A tryptophan, the only one in the target, sat in a loop at one edge of the binding site on this DUF2267 domain-containing protein. The rest of the site was largely helical, with nonpolar side chains exposed among charged ones. The binder was a 64-residue minibinder of three helices.

Target sequence: MHFEKDVQKTKEFLKDFAQVASLEDIQQANRIVRAVLRVLRRRVAPQEYLDLLAQLPICIKAEGVEGWRLSEFPDKSIRKVKNFIEAVMKEDRGSHKDFGDDPERAKALVKAFFAFLKRHISPGEIEDLADELPEEIKKFVQEA

Starting binder: MFDFNYDLDSREERRKFIVDFLEYLDEFLESSEESLEKLEELLDMFLEMFGKMGGYDFQKELEQ

Predicted structure:
């Protein structure tokens, strides 16, 4: 079993994100990454979401799949960046600690995550992901 | 189709299940024989296995 090796890869991924986003620790990084992925699965098609997850470390992938129902897609209430950020803040298990109930701080951290993600997954995958998002959110991802 | 035969009372088996399932899922939709209906079945079974395990705390795995 290679579980511990894959967990170490997850820790390195989260440590790197925490460093570039100036987060407290990998637990905070994990909460934000989990929340963003679980909101994304409500707005991108299952095939595209699986393609994204395939490029992520195992514990991140596991949290992205946990509790996933295909009927979550599409959540049409997620149309604008504001809606996306509010959904992330609601999904984050430590939202008050992570964002201070400040949508602008949450937006900055989510933007930092997308910038980070672009460095860790293929450019074609980022383009495919962005193309499935509503126009305002697509631009937010592209400009991150 | 993925074989869900694991002894979930064993920590090692729970970890093996997670790895095996997620690796299977990585290539699931690359096959011309797979469909969203089969994906729904897999996700339903995965959710059932999670319930039998009493959930799984991935945050706790990161602390080890």

All structures and binding effects described here were computed, and none was measured. Each variant was built on the best design up to that point, called the working design, and compared with it.

The first variant carried F58H in binder helix 3, where the phenylalanine had rested against target A62 and E63. Due to this substitution, the predicted interaction was severely undermined. The variant could not be placed on the target with confidence, so its contacts were unknown. Histidine is smaller and more polar than phenylalanine, and probably made a poor cover for the methyl group of target A62. F58 was retained.

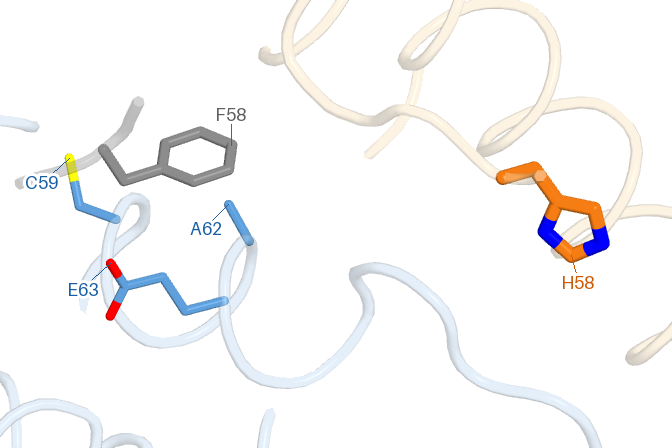
F58H laid onto the earlier design's pose near target C59, A62 and E63, with the old side chain in gray, the new one in orange and target residues in blue. Throughout, dashed lines are the polar contacts of just the one model drawn; the text goes by what most predictions agree on, which may be fewer bonds.

The next variant combined E12L, I18F and F58R. In helix 1, binder E12 had only grazed target M1, and I18 target A62, while F58 had lain on target A62 and E63. For modelled binding to the target, the combination was very harmful, and it was dropped. No reliable complex emerged. The three effects could not be separated, although the F58H result suggested that trading the phenyl ring for a charged group was part of the problem.

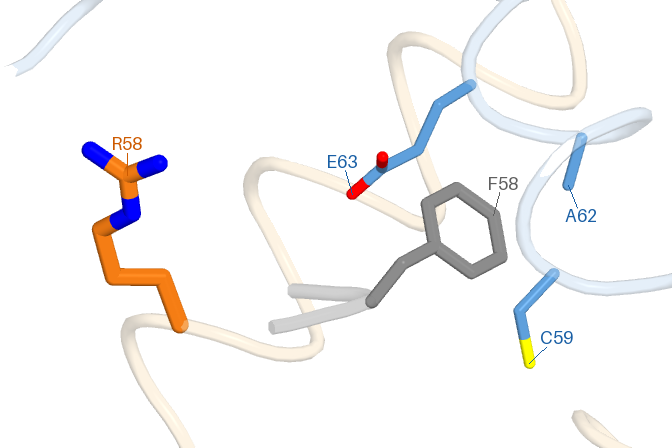
F58R laid onto the earlier design's pose, beside target C59, A62 and E63.

R15Y, E40W and L43M were made together. Binder R15 in helix 1 had touched target M1 and F3. In helix 2, E40 had met target L70, and L43 both W68 and L70. The set was predicted to make a looser binder than the working design, and was not kept. Its position on the target was uncertain. Two substitutions bordered target L70 and may have disturbed the fit there, but none could be blamed individually.

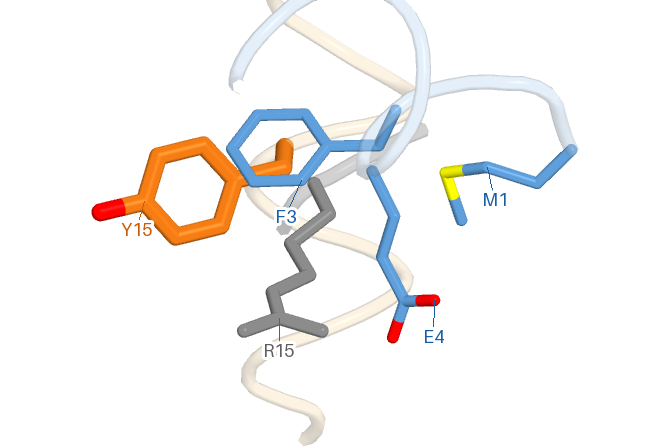
R15Y laid onto the earlier design's pose, with target M1, F3 and E4.

Another variant changed helix 1 with R15K, V19I and D26N. Binder R15 had contacted target M1 and F3, V19 had contacted target F3 and I58, and D26 had lain against target A54 and K61, forming a salt bridge with the lysine. Judged against the working design, this variant's computed hold was far looser, and it was discarded. No dependable pose was found. Asparagine lacks the charge needed for the salt bridge, a plausible cause, though the altered shapes beside target F3 could also have mattered.

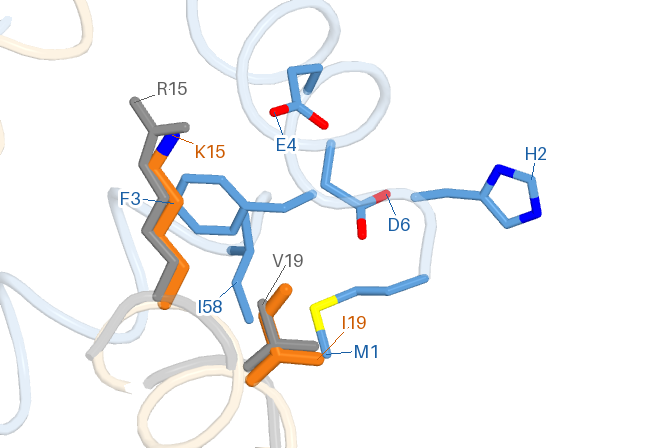
V19I and R15K, with target residues including M1, F3 and I58.

D44E lengthened an acidic side chain in binder helix 2 that had formed a salt bridge with target R69. With D44E, the modelled binder appeared to bind about as tightly as before. The glutamate made no lasting target contact, which suggested that the bridge had been worth little, as is common for ion pairs exposed to water. The working design kept D44.

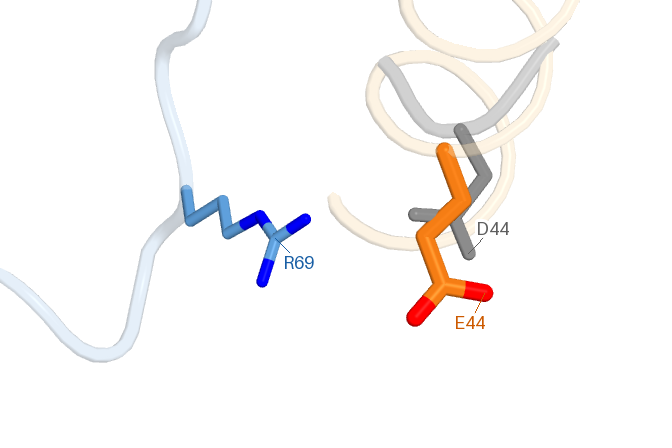
D44E and target R69.

E34F fell in the loop between binder helices 1 and 2, where the glutamate had had no consistent partner on the target. Due to E34F, the predicted interaction was greatly reinforced. The new ring lay against target Q47. Elsewhere, binder L36 gained contact with target L70 and binder F58 with target C59, while binder L25 lost target L50. The ring probably extended the buried surface from a position that had been idle. This variant became the working design.

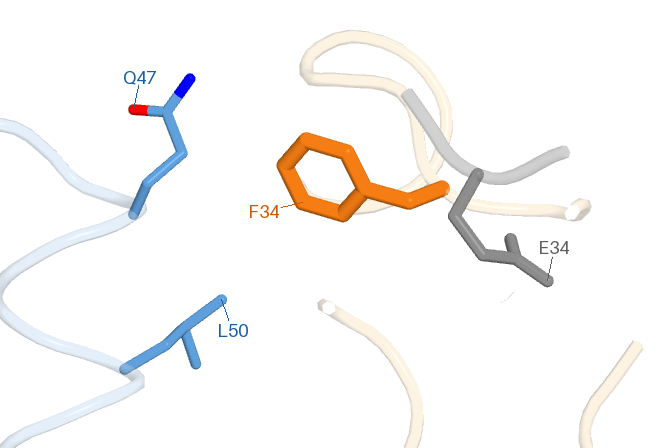
E34F beside target Q47 and L50.

L43K replaced the helix 2 leucine that had nestled against target W68 and L70. For predicted binding, the substitution was highly damaging, and L43 stayed. The variant had no trustworthy placement. The likely reason was the cost of stripping water from a charged amine to set it between a tryptophan and a leucine.

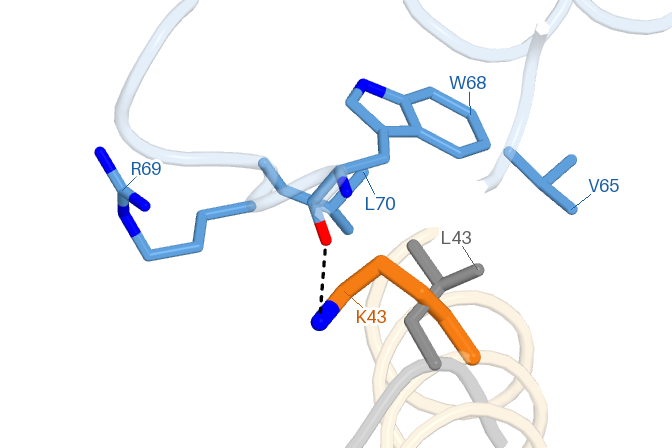
L43K among target V65, W68, R69 and L70.

One turn along that helix, L47Y replaced a leucine that had only brushed target G67 and R69. The modelled result was neither a clearly tighter nor a looser binder. The tyrosine skimmed target R69, and binder D26 gained packing against target K61. The larger side chain apparently found little to bury, and it was not carried forward.

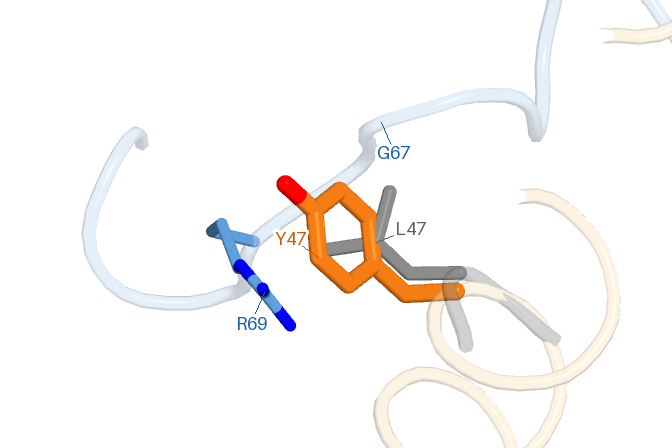
L47Y near target G67 and R69.

E23H removed a negative charge in binder helix 1 that had sat close to another, target D6. Compared with the working design, the variant's expected hold was neither firmer nor looser. The histidine had no steady partner on the target. Any repulsion had presumably been mild, or its relief was offset by some other loss. E23 remained.

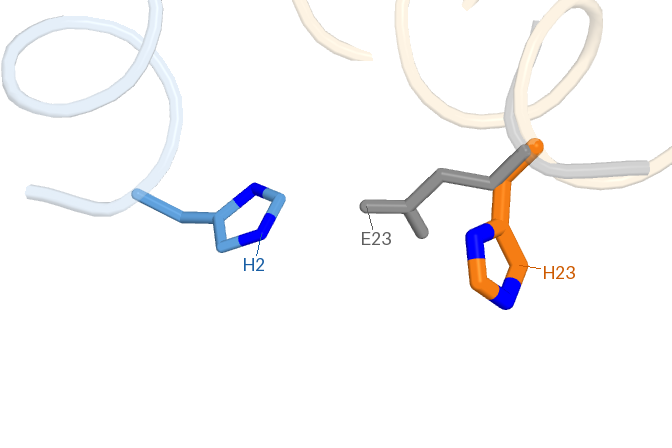
E23H and target H2.

E40F put an aromatic ring in helix 2, where the binder's glutamate had leaned on target L70. With E40F, the binder was predicted to bind much less tightly, and the substitution was rejected. No confident arrangement of the complex was obtained. Although a ring beside a leucine is often favorable, this position may have lacked room or needed a polar tip. That reading also fitted the earlier variant containing E40W.

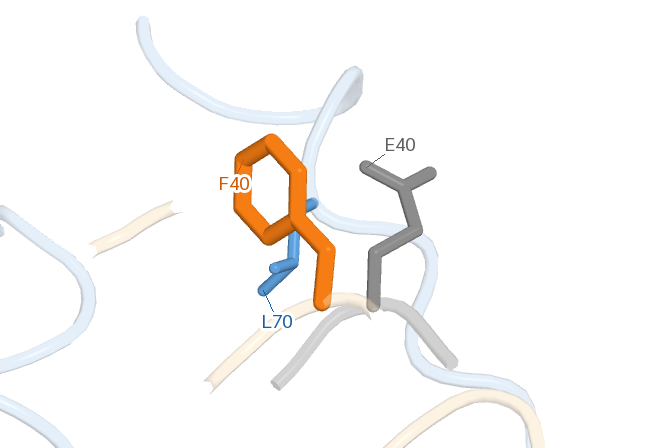
E40F next to target L70.

L29R, L36Y and L47N then replaced three binder leucines. L29 in helix 1 had touched target Q47 and L50. In helix 2, L36 had touched target P46 and L70, and L47 had been in marginal contact with target G67 and R69. Owing to these substitutions, the computed interaction was strengthened, and all three entered the working design.

Binder R29 lay along target L50, D51 and A54, formed a salt bridge with D51 and made a backbone hydrogen bond to Q47. Y36 kept the leucine's partners. N47 sat against target G67 and hydrogen-bonded to the backbone of G67 and W68. Binder L25 and F34 also picked up target L50. Arginine can pack with its stem while pairing its tip with an acid, and a short amide suits exposed loop backbone. Either could have contributed, but neither was tested alone.

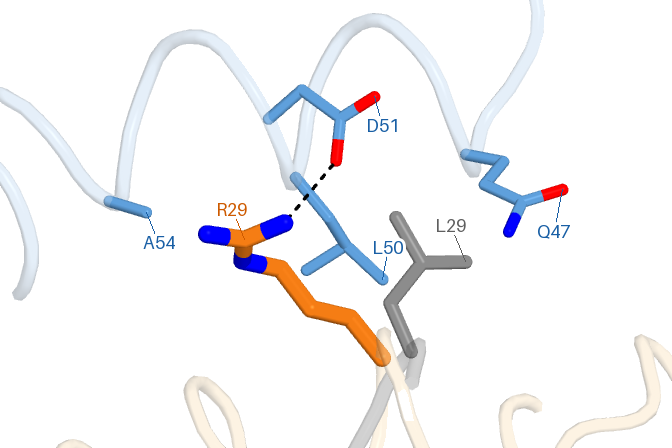
L29R with target Q47, L50, D51 and A54.

F50L shrank a residue in binder helix 2 that had rested on target E66. For binding to the target, it was predicted to be beneficial, and it was carried forward. The leucine still met E66, while contacts were lost between binder L25 and target L50, binder Y56 and target F3, and binder F58 and target C59. These contacts did not explain the gain.

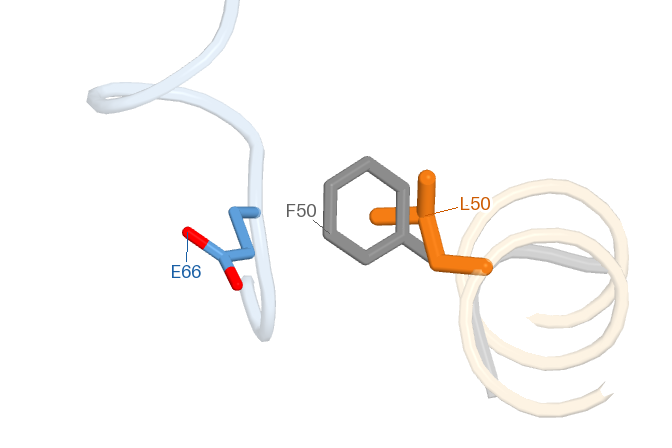
Binder F50L against target E66.

F34Y added a hydroxyl to the binder's loop phenylalanine, which by then touched target Q47 and L50. It likely left the binder neither tighter nor looser, according to the prediction. The tyrosine kept Q47 but gave up target L50, which binder L25 regained. Either ring seemed adequate here, and F34 stayed.

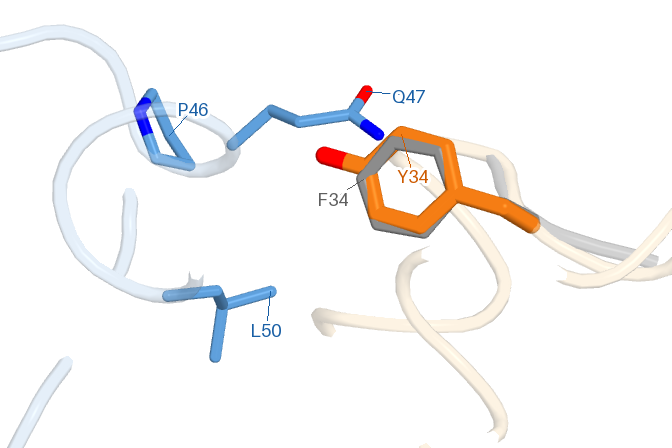
F34Y beside target P46, Q47 and L50.

F21V, E23H and L39F came as a set. Binder F21 had scarcely reached target V65, E23 had by this stage formed a hydrogen bond to target H2 while remaining near D6, and L39 had sat against target L50 and L70. Relative to the working design, the variant's predicted grip was much looser, and it was set aside.

Binder V21 had no stable target contact, H23 met target I58 with no bond to H2, and F39 added target W68 to the leucine's partners. Binder V19 gained target I58, and Y56 gained target A62 and E63. However, binder D26 and R29 both lost target A54, and F34 lost target L50. The larger residue at 39 may have shifted the binder, or the smaller one at 21 may have loosened its own core.

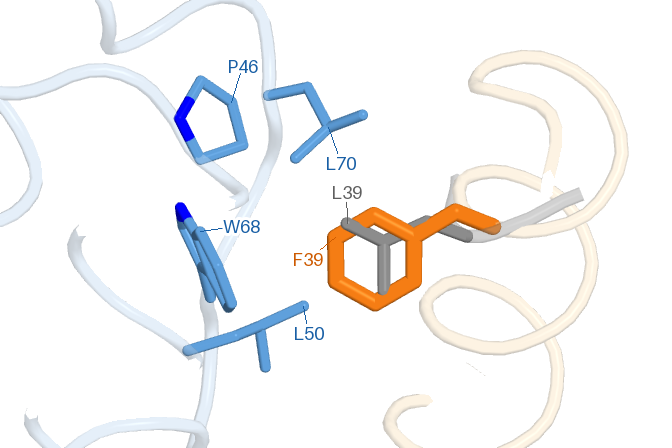
L39F among target P46, L50, W68 and L70.

Y36L, K38E and L43I all lay in binder helix 2. Y36 had covered target P46 and L70, K38 had had no regular contact, and L43 had met target W68 and L70. With these substitutions, the modelled binder appeared to bind less tightly, so none was kept. L36 reached only P46, E38 stayed clear of the target, and I43 touched target V65 as well as W68 and L70. Binder L22 and L25 both lost target V65, though other contacts appeared, including a hydrogen bond from binder Q59 to target Q27. Reduced coverage at 36 and repacking around the branched isoleucine were both possible causes.

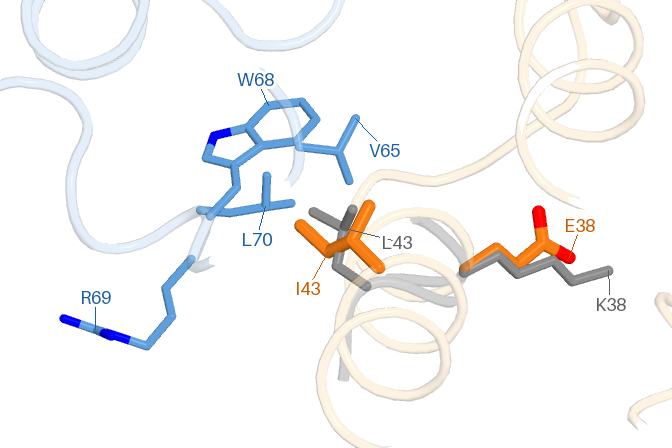
L43I and K38E, with target V65, W68, R69 and L70.

Y36L was also combined with M45Y and M49K. Binder Y36 had lain on target P46 and L70, whereas neither helix 2 methionine had steadily touched the target. Due to this set, the predicted interaction was weakened, and the working design stood. L36 kept both partners, and Y45 and K49 remained off the interface. Binder E23 lost its hydrogen bond to target H2 and R29 its packing on target D51, while gains included a salt bridge from binder D57 to target R93. The decline in both Y36L variants hinted that tyrosine suited this position better, but neither isolated it.

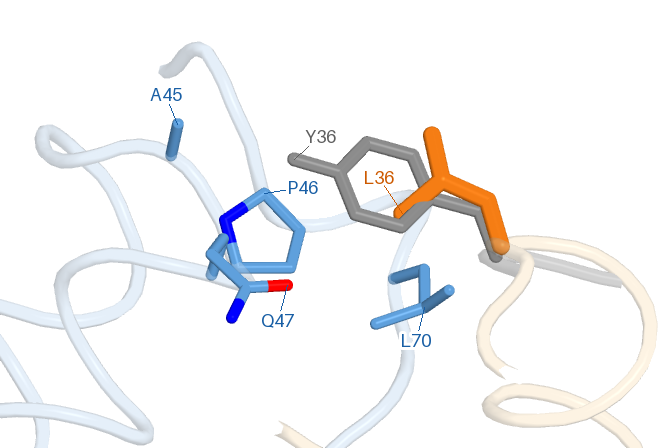
Y36L near target A45, P46, Q47 and L70.

The best design overall carried L29R, E34F, L36Y, L47N and F50L. It was predicted to bind far better than the start, and its interface was modelled with confidence.

Final binder: MFDFNYDLDSREERRKFIVDFLEYLDEFRESSEFSYEKLEELLDMFNEMLGKMGGYDFQKELEQ

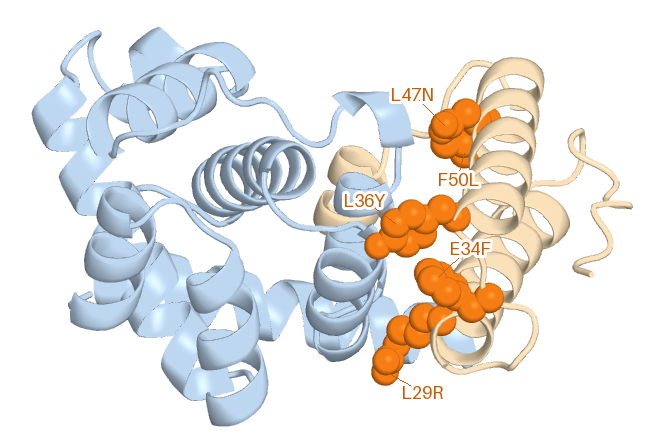
The whole final complex, with the target in pale blue, the binder in pale orange and side chains that differ from the start as orange spheres.

Overall, the predictions favored nonpolar packing supported by well-matched polar groups. Single substitutions gave the clearest support for binder phenylalanine at 58 over target A62 and E63, leucine at 43 against target W68 and L70, an aromatic ring at 34 on target Q47, and leucine rather than phenylalanine at 50 beside target E66. Grouped substitutions pointed less directly to binder arginine at 29 for target D51, aspartate at 26 for target K61, asparagine at 47 for the target's loop backbone, and tyrosine at 36 over target P46 and L70. Binder L22 and L62 also packed against the target's helices but were never varied.

The predictions disfavored histidine at binder position 58, lysine at 43 and a bulky ring at 40, and probably arginine at 58 as well. Lone substitutions at 23 and 44 brought nothing, and new contacts were no assurance of tighter predicted binding when existing ones were displaced.